Side-chain recognition between a nanobody and a carbonic anhydrase

The target, a family 3 carbonic anhydrase from Bacillota: MTPEIDNSVFVAEGARVVGDVSIAKNSSIWYNTVVRGDINPIKIGQYTNIQDNCTVHVMYDFPCLIGDYVTVGHNVILHGCTVAANCLIGMGAILLGYAEIGENCIIGAGSLITERKRIPHNSLVMGSPGKIIRQVSPEEIEAIRQSALTYAELAQNYMRSSTYYE

The starting nanobody: QVQLQESGGGLVQPGGSLRLSCAASGSIFSGLNMGWYRQAPGKQRELVAAILILGITNYADSVKGRFTISRDNAKNTVYLQMNSLKPEDTAVYYCTAFRPDEAFLYWGQGTQVTVSS

Predicted starting complex, target first:
């Protein structure tokens, strides 16, 4: 069981990346986050940040696939779901098995995306259970991209500071 | 609530320069990603430049090499230095801000830039 993690990826102290996991360039896995691809693969795209205390796991018969430029806020559970590119997953959200999130979506903090739910691209979703509130604007789409770039740079700063680990 | 106030717009001849300023209040400025959008008559709003909390800048292709975005965290101000101005740069310029963990954008009221001989 050997994760394939690009050498540019920041993996914070206390994070656990286990099994069939691939993480593409300039992504980051933050403190105490567990990424466990033990019974199905986990794939994480480029410039994607998985913030502190997240759980990324799979279904017995389905992988967890996370696209490029995705921001996954603190305390998020991603459980055997698919998140397309350029999404913002608000802190404390729970995405259950077989859920599919289209490109450029915002999942509001604390929202519950139930099993097999399909969220079309450019959707703002809020609530438990999650409901589509409106479309995401072009400006919000750009802001999500800028947030992913912000976290990528933050991660690089952590990697440059050797005193941080000592 | 973030409040944004632009200044520095005006009329300028082609090839001239202007410097736009945007003062921010109502939130911790150093925690805000800042940017400038513009909207010409009959056109959709477009991103001109952005400056992120850690200093990364991004520019539209049409302004690269001519415009420079910068920020002064001590003055809670973002600037857009616009050089080698062209008639195509004529637009209302809007300052924007957002926190990196949110996709909600705050907008200024806009300042008119007109490039005409």
């Amino acid at each position: 069981m050997t994760p394939e993690i690009d050498n540019s990826v920041f993996v914070a102290e206390g994070a656990r990346v286990v099994g069939d996991v691939s993480i593409a360039k300039n992504s980051s896995i933050w403190y105490n986050t567990v990424v466990r691809g033990d019974i199905n693969p986990i794939k994480i795209g480029q410039y994607t940040n998985i913030q502190d205390n997240c759980t990324v796991h799979v279904m017995y018969d389905f992988p967890c696939l996370i696209g490029d430029y995705v921001t996954v806020g603190h305390n998020v559970i991603l459980h055997g779901c698919t998140v397309a590119a350029n999404c913002l997953i608000g802190m404390g959200a729970i995405l259950l098995g077989y859920a599919e999130i289209g490109e450029n979506c915002i999942i509001g903090a604390g929202s519950l995306i139930t099993e097999r739910k399909r969220i079309p691209h450019n959707s703002l979703v809020m609530g438990s259970p999650g409901k589509i509130i409106r479309q995401v604007s072009p400006e919000e789409i750009e802001a999500i991209r800028q947030s992913a770039l912000t976290y990528a740079e933050l991660a690089q700063n952590y990697m440059r500071s050797s005193t941080y680990y000592e | 609530q973030v409040q944004l106030q632009e200044s520095g717009g005006g009329l300028v001849q082609p090839g001239g320069s202007l410097r736009l300023s945007c003062a921010a209040s109502g939130s911790i400025f150093s925690g805000l990603n800042m940017g400038w959008y513009r909207q010409a008559p009959g056109k959709q709003r477009e991103l001109v430049a952005a400056i992120l909390i850690l200093g990364i800048t991004n520019y539209a292709d049409s302004v690269k090499g001519r415009f420079t975005i910068s920020r002064d965290n001590a003055k809670n101000t973002v600037y857009l230095q616009m050089n080698s101005l062209k008639p195509e740069d004529t637009a209302v310029y809007y300052c924007t801000a957002f926190r990196p963990d949110e996709a909600f954008l705050y907008w200024g009221q806009g300042t008119q830039v007109t490039v005409s001989s």

The site is mainly a helical stretch of the target from E139 to N157, with a flanking strand and loops. Binder framework residues Y37, L47 and W107 meet the glutamates at one end, CDR3 covers the middle, and CDR1 and CDR2 lie toward T150, E153 and L154. Numbering runs sequentially along each chain.

All structures and binding effects here, however plausible, are computed predictions rather than measurements. Substitutions are always in the binder, and each variant is compared with the parent sequence, the best design up to that point.

1. With L52P/L54G installed, the nanobody is predicted to prove a far inferior binder. In the parent, these CDR2 leucines cover target Q146 and L149, and E153 and L154, respectively. The variant cannot be placed reliably. Lost nonpolar surface and altered loop geometry are both plausible causes, and the substitutions cannot be judged separately.

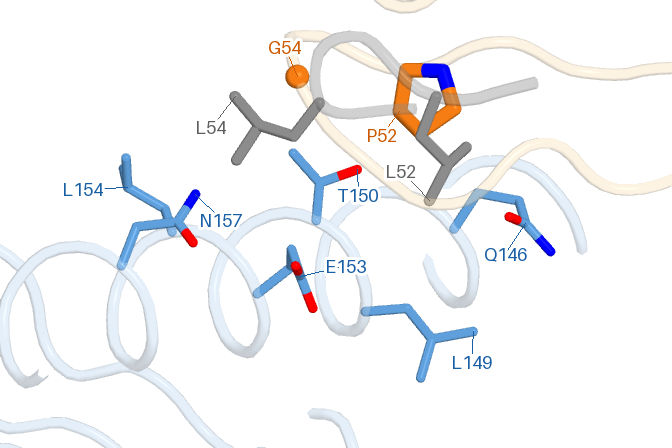
L52P/L54G near target Q146, L149, E153 and L154, with old side chains gray, new ones orange and target residues blue. The close-ups each come from a single predicted structure, whose polar contacts are dashed; the text follows the consensus of the predictions, so the two can differ.

2. Calculations indicate that A50D strongly disfavors complex formation. The CDR2 alanine only grazes target Q146, and the aspartate leaves no dependable binding mode. A carboxylate here may be costly to shield from water, particularly near target E142.

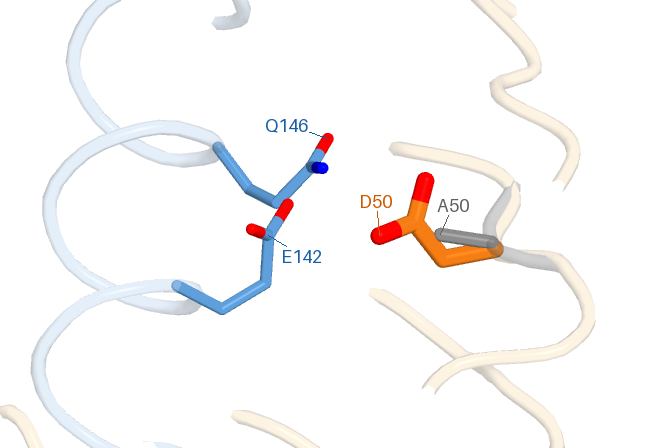
A50D laid onto the parent's pose, beside target E142 and Q146.

3. Versus the parent sequence, E102M is predicted to bind worse. The CDR3 glutamate brushes target L88 and S147, whereas methionine finds no lasting partner. Binder R45 gains a salt bridge to target E139, so these contacts do not readily explain the decline.

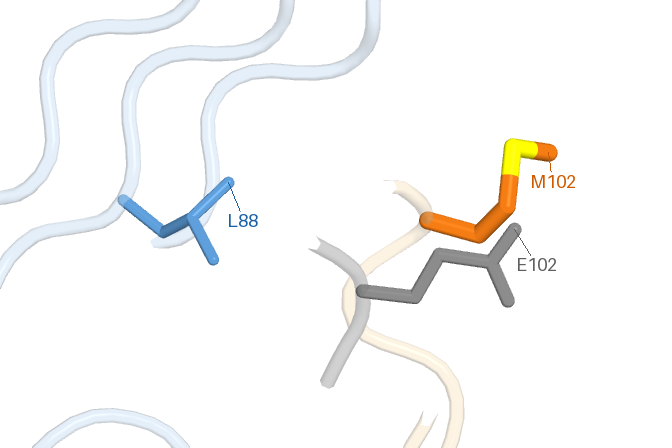
E102M with target L88.

4. Modelled binding with N33H/P100R worsens sharply. In the parent, N33 of CDR1 hydrogen-bonds to target T150, while P100 of CDR3 rests against T150 and bonds through its backbone to S147. The variant has no trustworthy pose. Both replacements are larger and may crowd the helix, though either could be responsible.

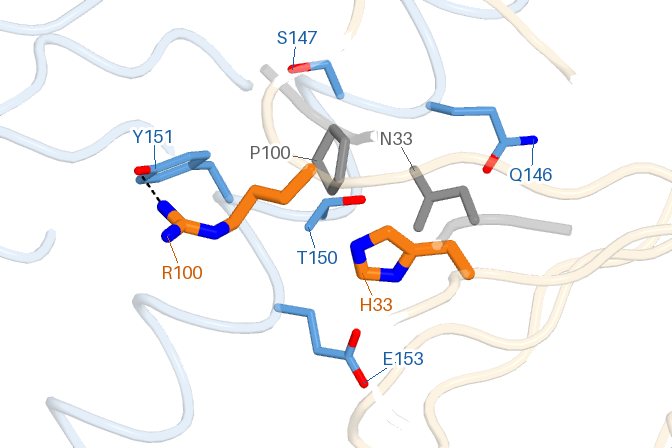
N33H/P100R near target Q146, S147, T150 and Y151.

5. With N33E, computed binding comes out far weaker than for the parent sequence. Asparagine's hydrogen bond to target T150 gives way to an unresolved complex. Glutamate is longer and charged, and probably lacks a compensating partner on this uncharged part of the helix.

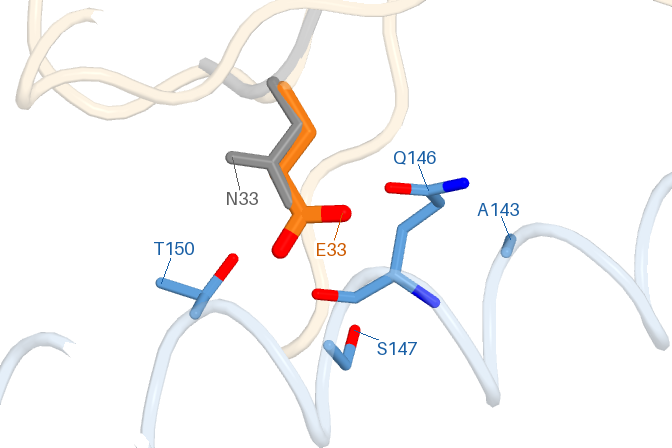
N33E laid onto the parent's pose, facing target A143, Q146, S147 and T150.

6. With I56T installed, the nanobody is predicted to prove a far superior binder. The CDR2 isoleucine merely lies against target E153, whereas threonine hydrogen-bonds to it. Threonine keeps the branched shape and adds a hydroxyl, which likely suits a carboxylate better than hydrocarbon does. I56T enters the parent sequence.

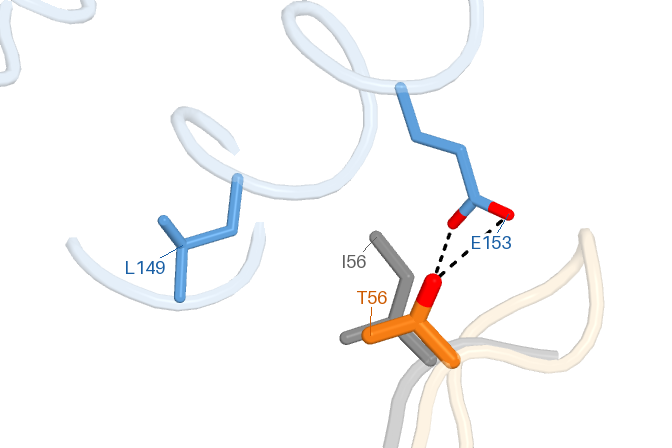
I56T beside target L149 and E153.

7. Calculations indicate that F98W strongly disfavors complex formation. Like the phenylalanine in CDR3, tryptophan contacts target A143 and Q146, and it adds hydrogen bonds to S147 and the A143 backbone. Meanwhile, Q146 loses binder L52 and meets binder N58. The larger ring may disturb the surrounding fit by more than its new bonds repay.

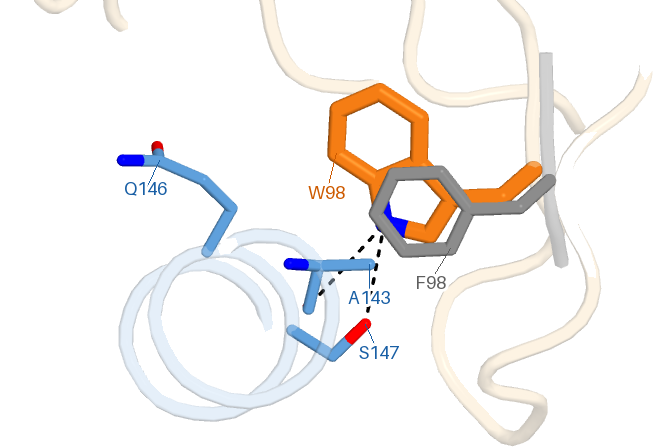
F98W against target A143, Q146 and S147.

8. Versus the parent sequence, L52G/T56N is predicted to bind far worse. The substitutions remove the leucine lying on target Q146 and L149 and the threonine bonded to E153, and no convincing complex emerges. Glycine may leave a cavity, and asparagine may not reproduce the hydroxyl's geometry, but their shares are unknown.

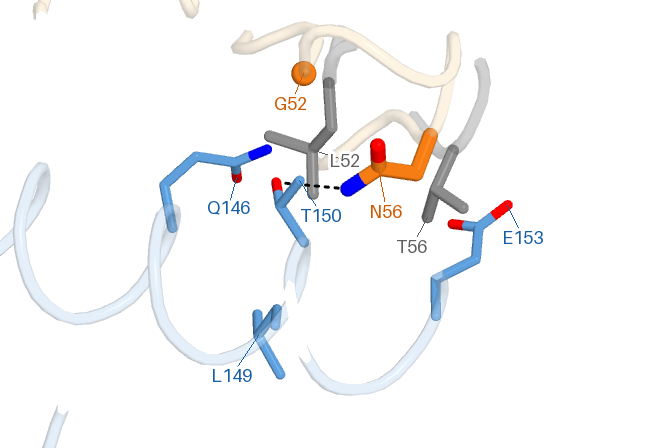
L52G/T56N near target Q146, L149, T150 and E153.

9. Modelled binding with F98Y/L105M worsens greatly. In the parent's CDR3, F98 meets target A143 and Q146, and L105 lies along E139 and E140. The variant's placement is uncertain. Tyrosine, like tryptophan, may be too large and polar for position 98, although the more flexible methionine could also contribute.

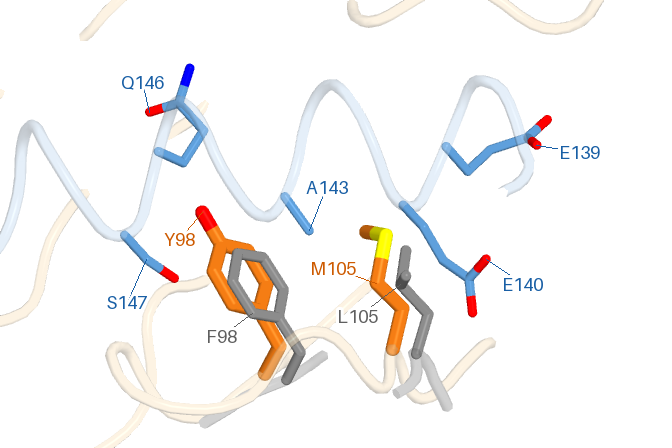
F98Y/L105M along target E139, E140, A143 and Q146.

10. With P100Y/A103D, computed binding comes out far weaker than for the parent sequence. P100 fits against target S147 and T150, with a backbone bond to S147, and A103 touches target I106. No reliable arrangement survives the change. A bulky ring replacing proline or a charge beside isoleucine could each account for this.

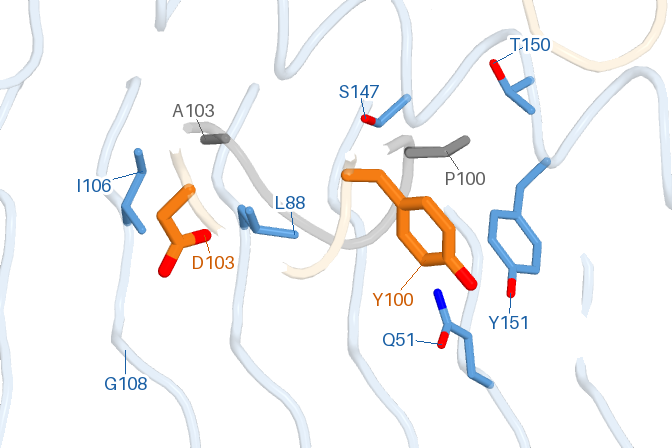
P100Y/A103D near target L88, I106, S147 and T150.

11. With A103N installed, the nanobody is predicted to prove a much poorer binder. Asparagine keeps alanine's contact with target I106, but binder L52 loses L149. A larger, polar group probably fits this nonpolar corner badly and may shift the binder enough to affect CDR2.

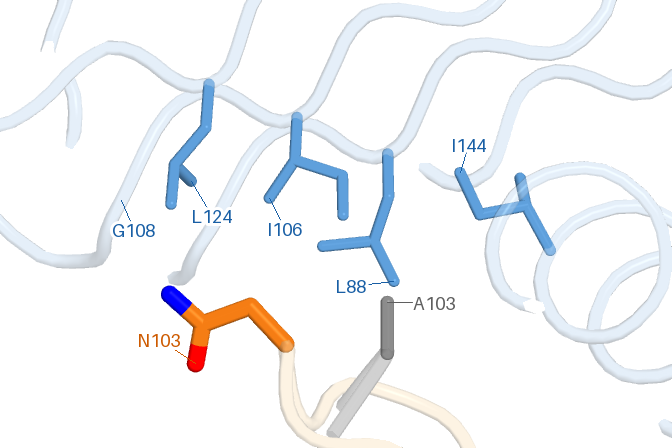
A103N among target L88, I106, L124 and I144.

12. Calculations indicate that R99D favors complex formation. The CDR3 arginine only skims target S147, and aspartate makes no persistent target contact, but binder D101 now reaches target M91. The benefit may be indirect, through the loop's conformation, since direct contacts at position 99 do not explain it. R99D is carried forward alongside I56T.

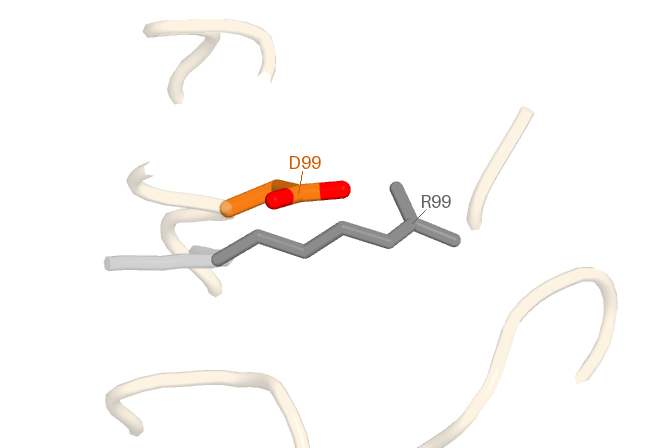
R99D, with no target residue close enough to be drawn.

13. Versus the parent sequence, L52F is predicted to bind far worse. Phenylalanine keeps target Q146 but trades L149 for T150. The hydrogen bond from binder N33 to T150 disappears, as does a salt bridge that this parent makes between binder R45 and target E139. The rigid ring appears to unsettle the binder along the helix.

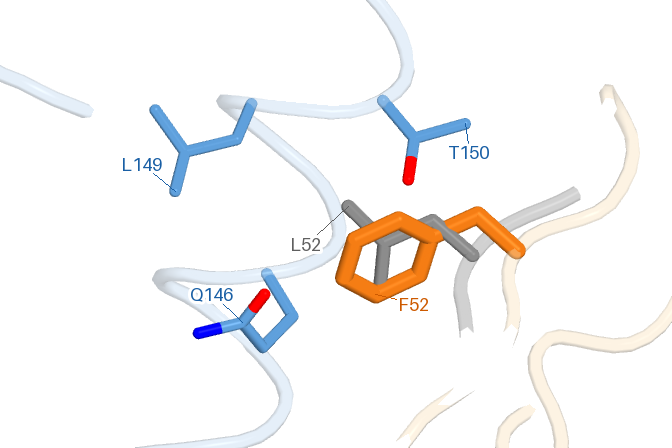
L52F beside target Q146, L149 and T150.

14. Modelled binding with L52W worsens markedly. Tryptophan retains leucine's contacts with target Q146 and L149 and adds T150, so the contacts alone do not explain the loss. Taken with L52F, the result suggests that leucine's shape matters more than extra nonpolar area.

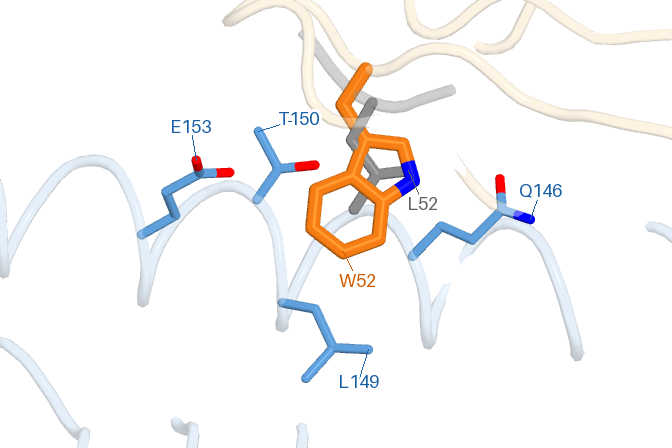
L52W against target Q146, L149, T150 and E153.

15. With P100S, computed binding comes out far weaker than for the parent sequence. Proline sits against target S147, whereas the serine variant has no well-defined pose. Because even a small replacement fares badly, proline's ring probably matters for both its close fit and its restraint of CDR3.

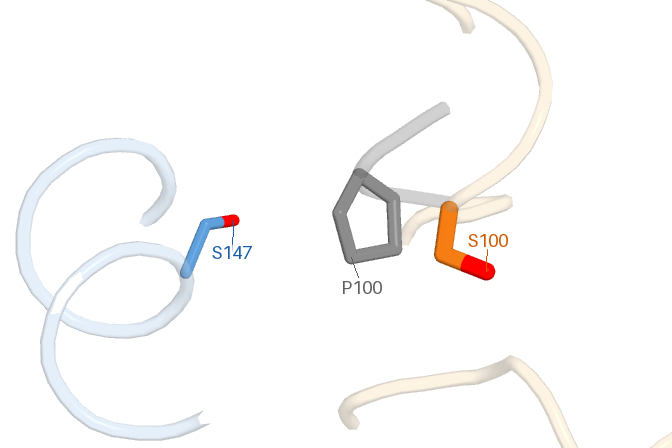
P100S laid onto the parent's pose, next to target S147.

16. With N33V installed, the nanobody is predicted to prove a far inferior binder. The hydrogen bond to target T150 is reduced to a glancing touch. Binder L54 and T56 gain backbone bonds to E153, and L54 reaches N157, but these do not compensate. Valine may be too short to replace the lost bond with good packing.

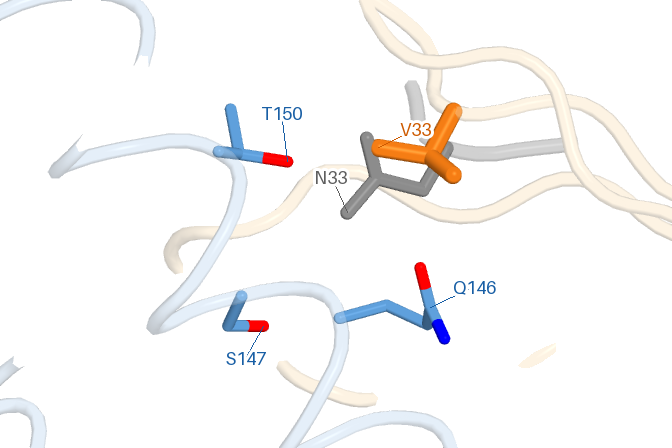
N33V facing target Q146, S147 and T150.

17. Calculations indicate that N33I/F98V favors complex formation. Isoleucine exchanges the hydrogen bond to target T150 for packing against Q146 and T150, while valine keeps phenylalanine's contact with A143 but releases L88. In CDR2, L52 moves from Q146 to T150, I53 swaps packing for a backbone bond to T150, and L54 gains one to E153. Binder D101 leaves M91. Isoleucine's longer reach and the smaller residue at 98 may complement each other, but neither is tested alone. Both are retained.

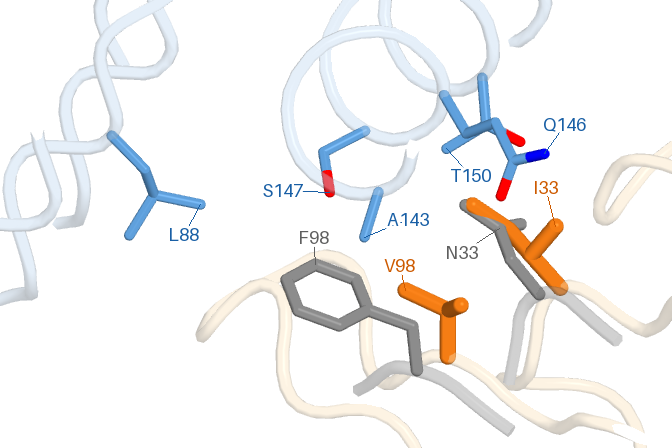
N33I/F98V near target L88, A143, Q146 and T150.

The best design overall is N33I/I56T/F98V/R99D. It has a confidently modelled interface and is predicted to bind far better than the starting nanobody.

Its sequence: QVQLQESGGGLVQPGGSLRLSCAASGSIFSGLIMGWYRQAPGKQRELVAAILILGTTNYADSVKGRFTISRDNAKNTVYLQMNSLKPEDTAVYYCTAVDPDEAFLYWGQGTQVTVSS

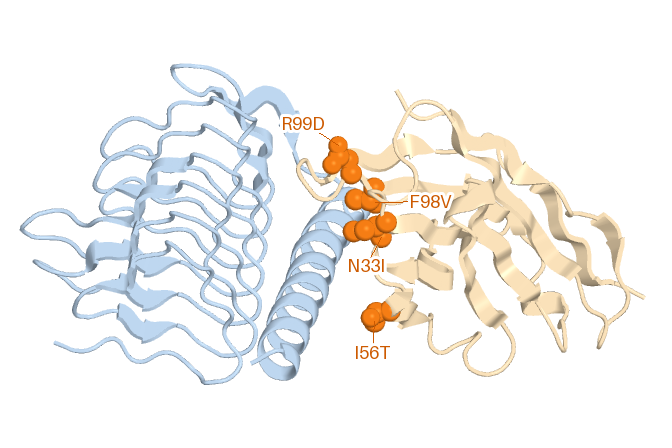
The final complex, with the target pale blue, the binder pale orange and side chains that differ from the start as orange spheres.

Against this target, the predictions favor closely fitted aliphatic side chains along the middle of the helix. Binder L52 covers target L149 and T150, and A103 fits against A143 and I144. I33 on Q146 and T150 and V98 on A143 are supported as a pair. P100 lies on S147 and T150 and bonds through its backbone to S147, while neighboring D101 hydrogen-bonds to Y151.

The acidic ends of the site take polar partners as well as packing. Target E153 is best served, among the residues tried, by threonine at binder position 56, together with the backbone of residues 54 to 56, while L54 also covers L154 and N157. At the other end, binder R45 pairs with E139, and Y37, L47, L105 and W107 lie over the cluster of E139, E140 and E142. Away from direct contact, aspartate is preferred to arginine at 99, and glutamate to methionine at 102.

The predictions disfavor aromatic rings at 52, tryptophan at 98, acids at 33 and 50, valine alone at 33, a larger polar residue at 103 and replacement of P100. Added contacts are no guarantee of better predicted binding, and appear to help only when the surrounding fit accommodates them.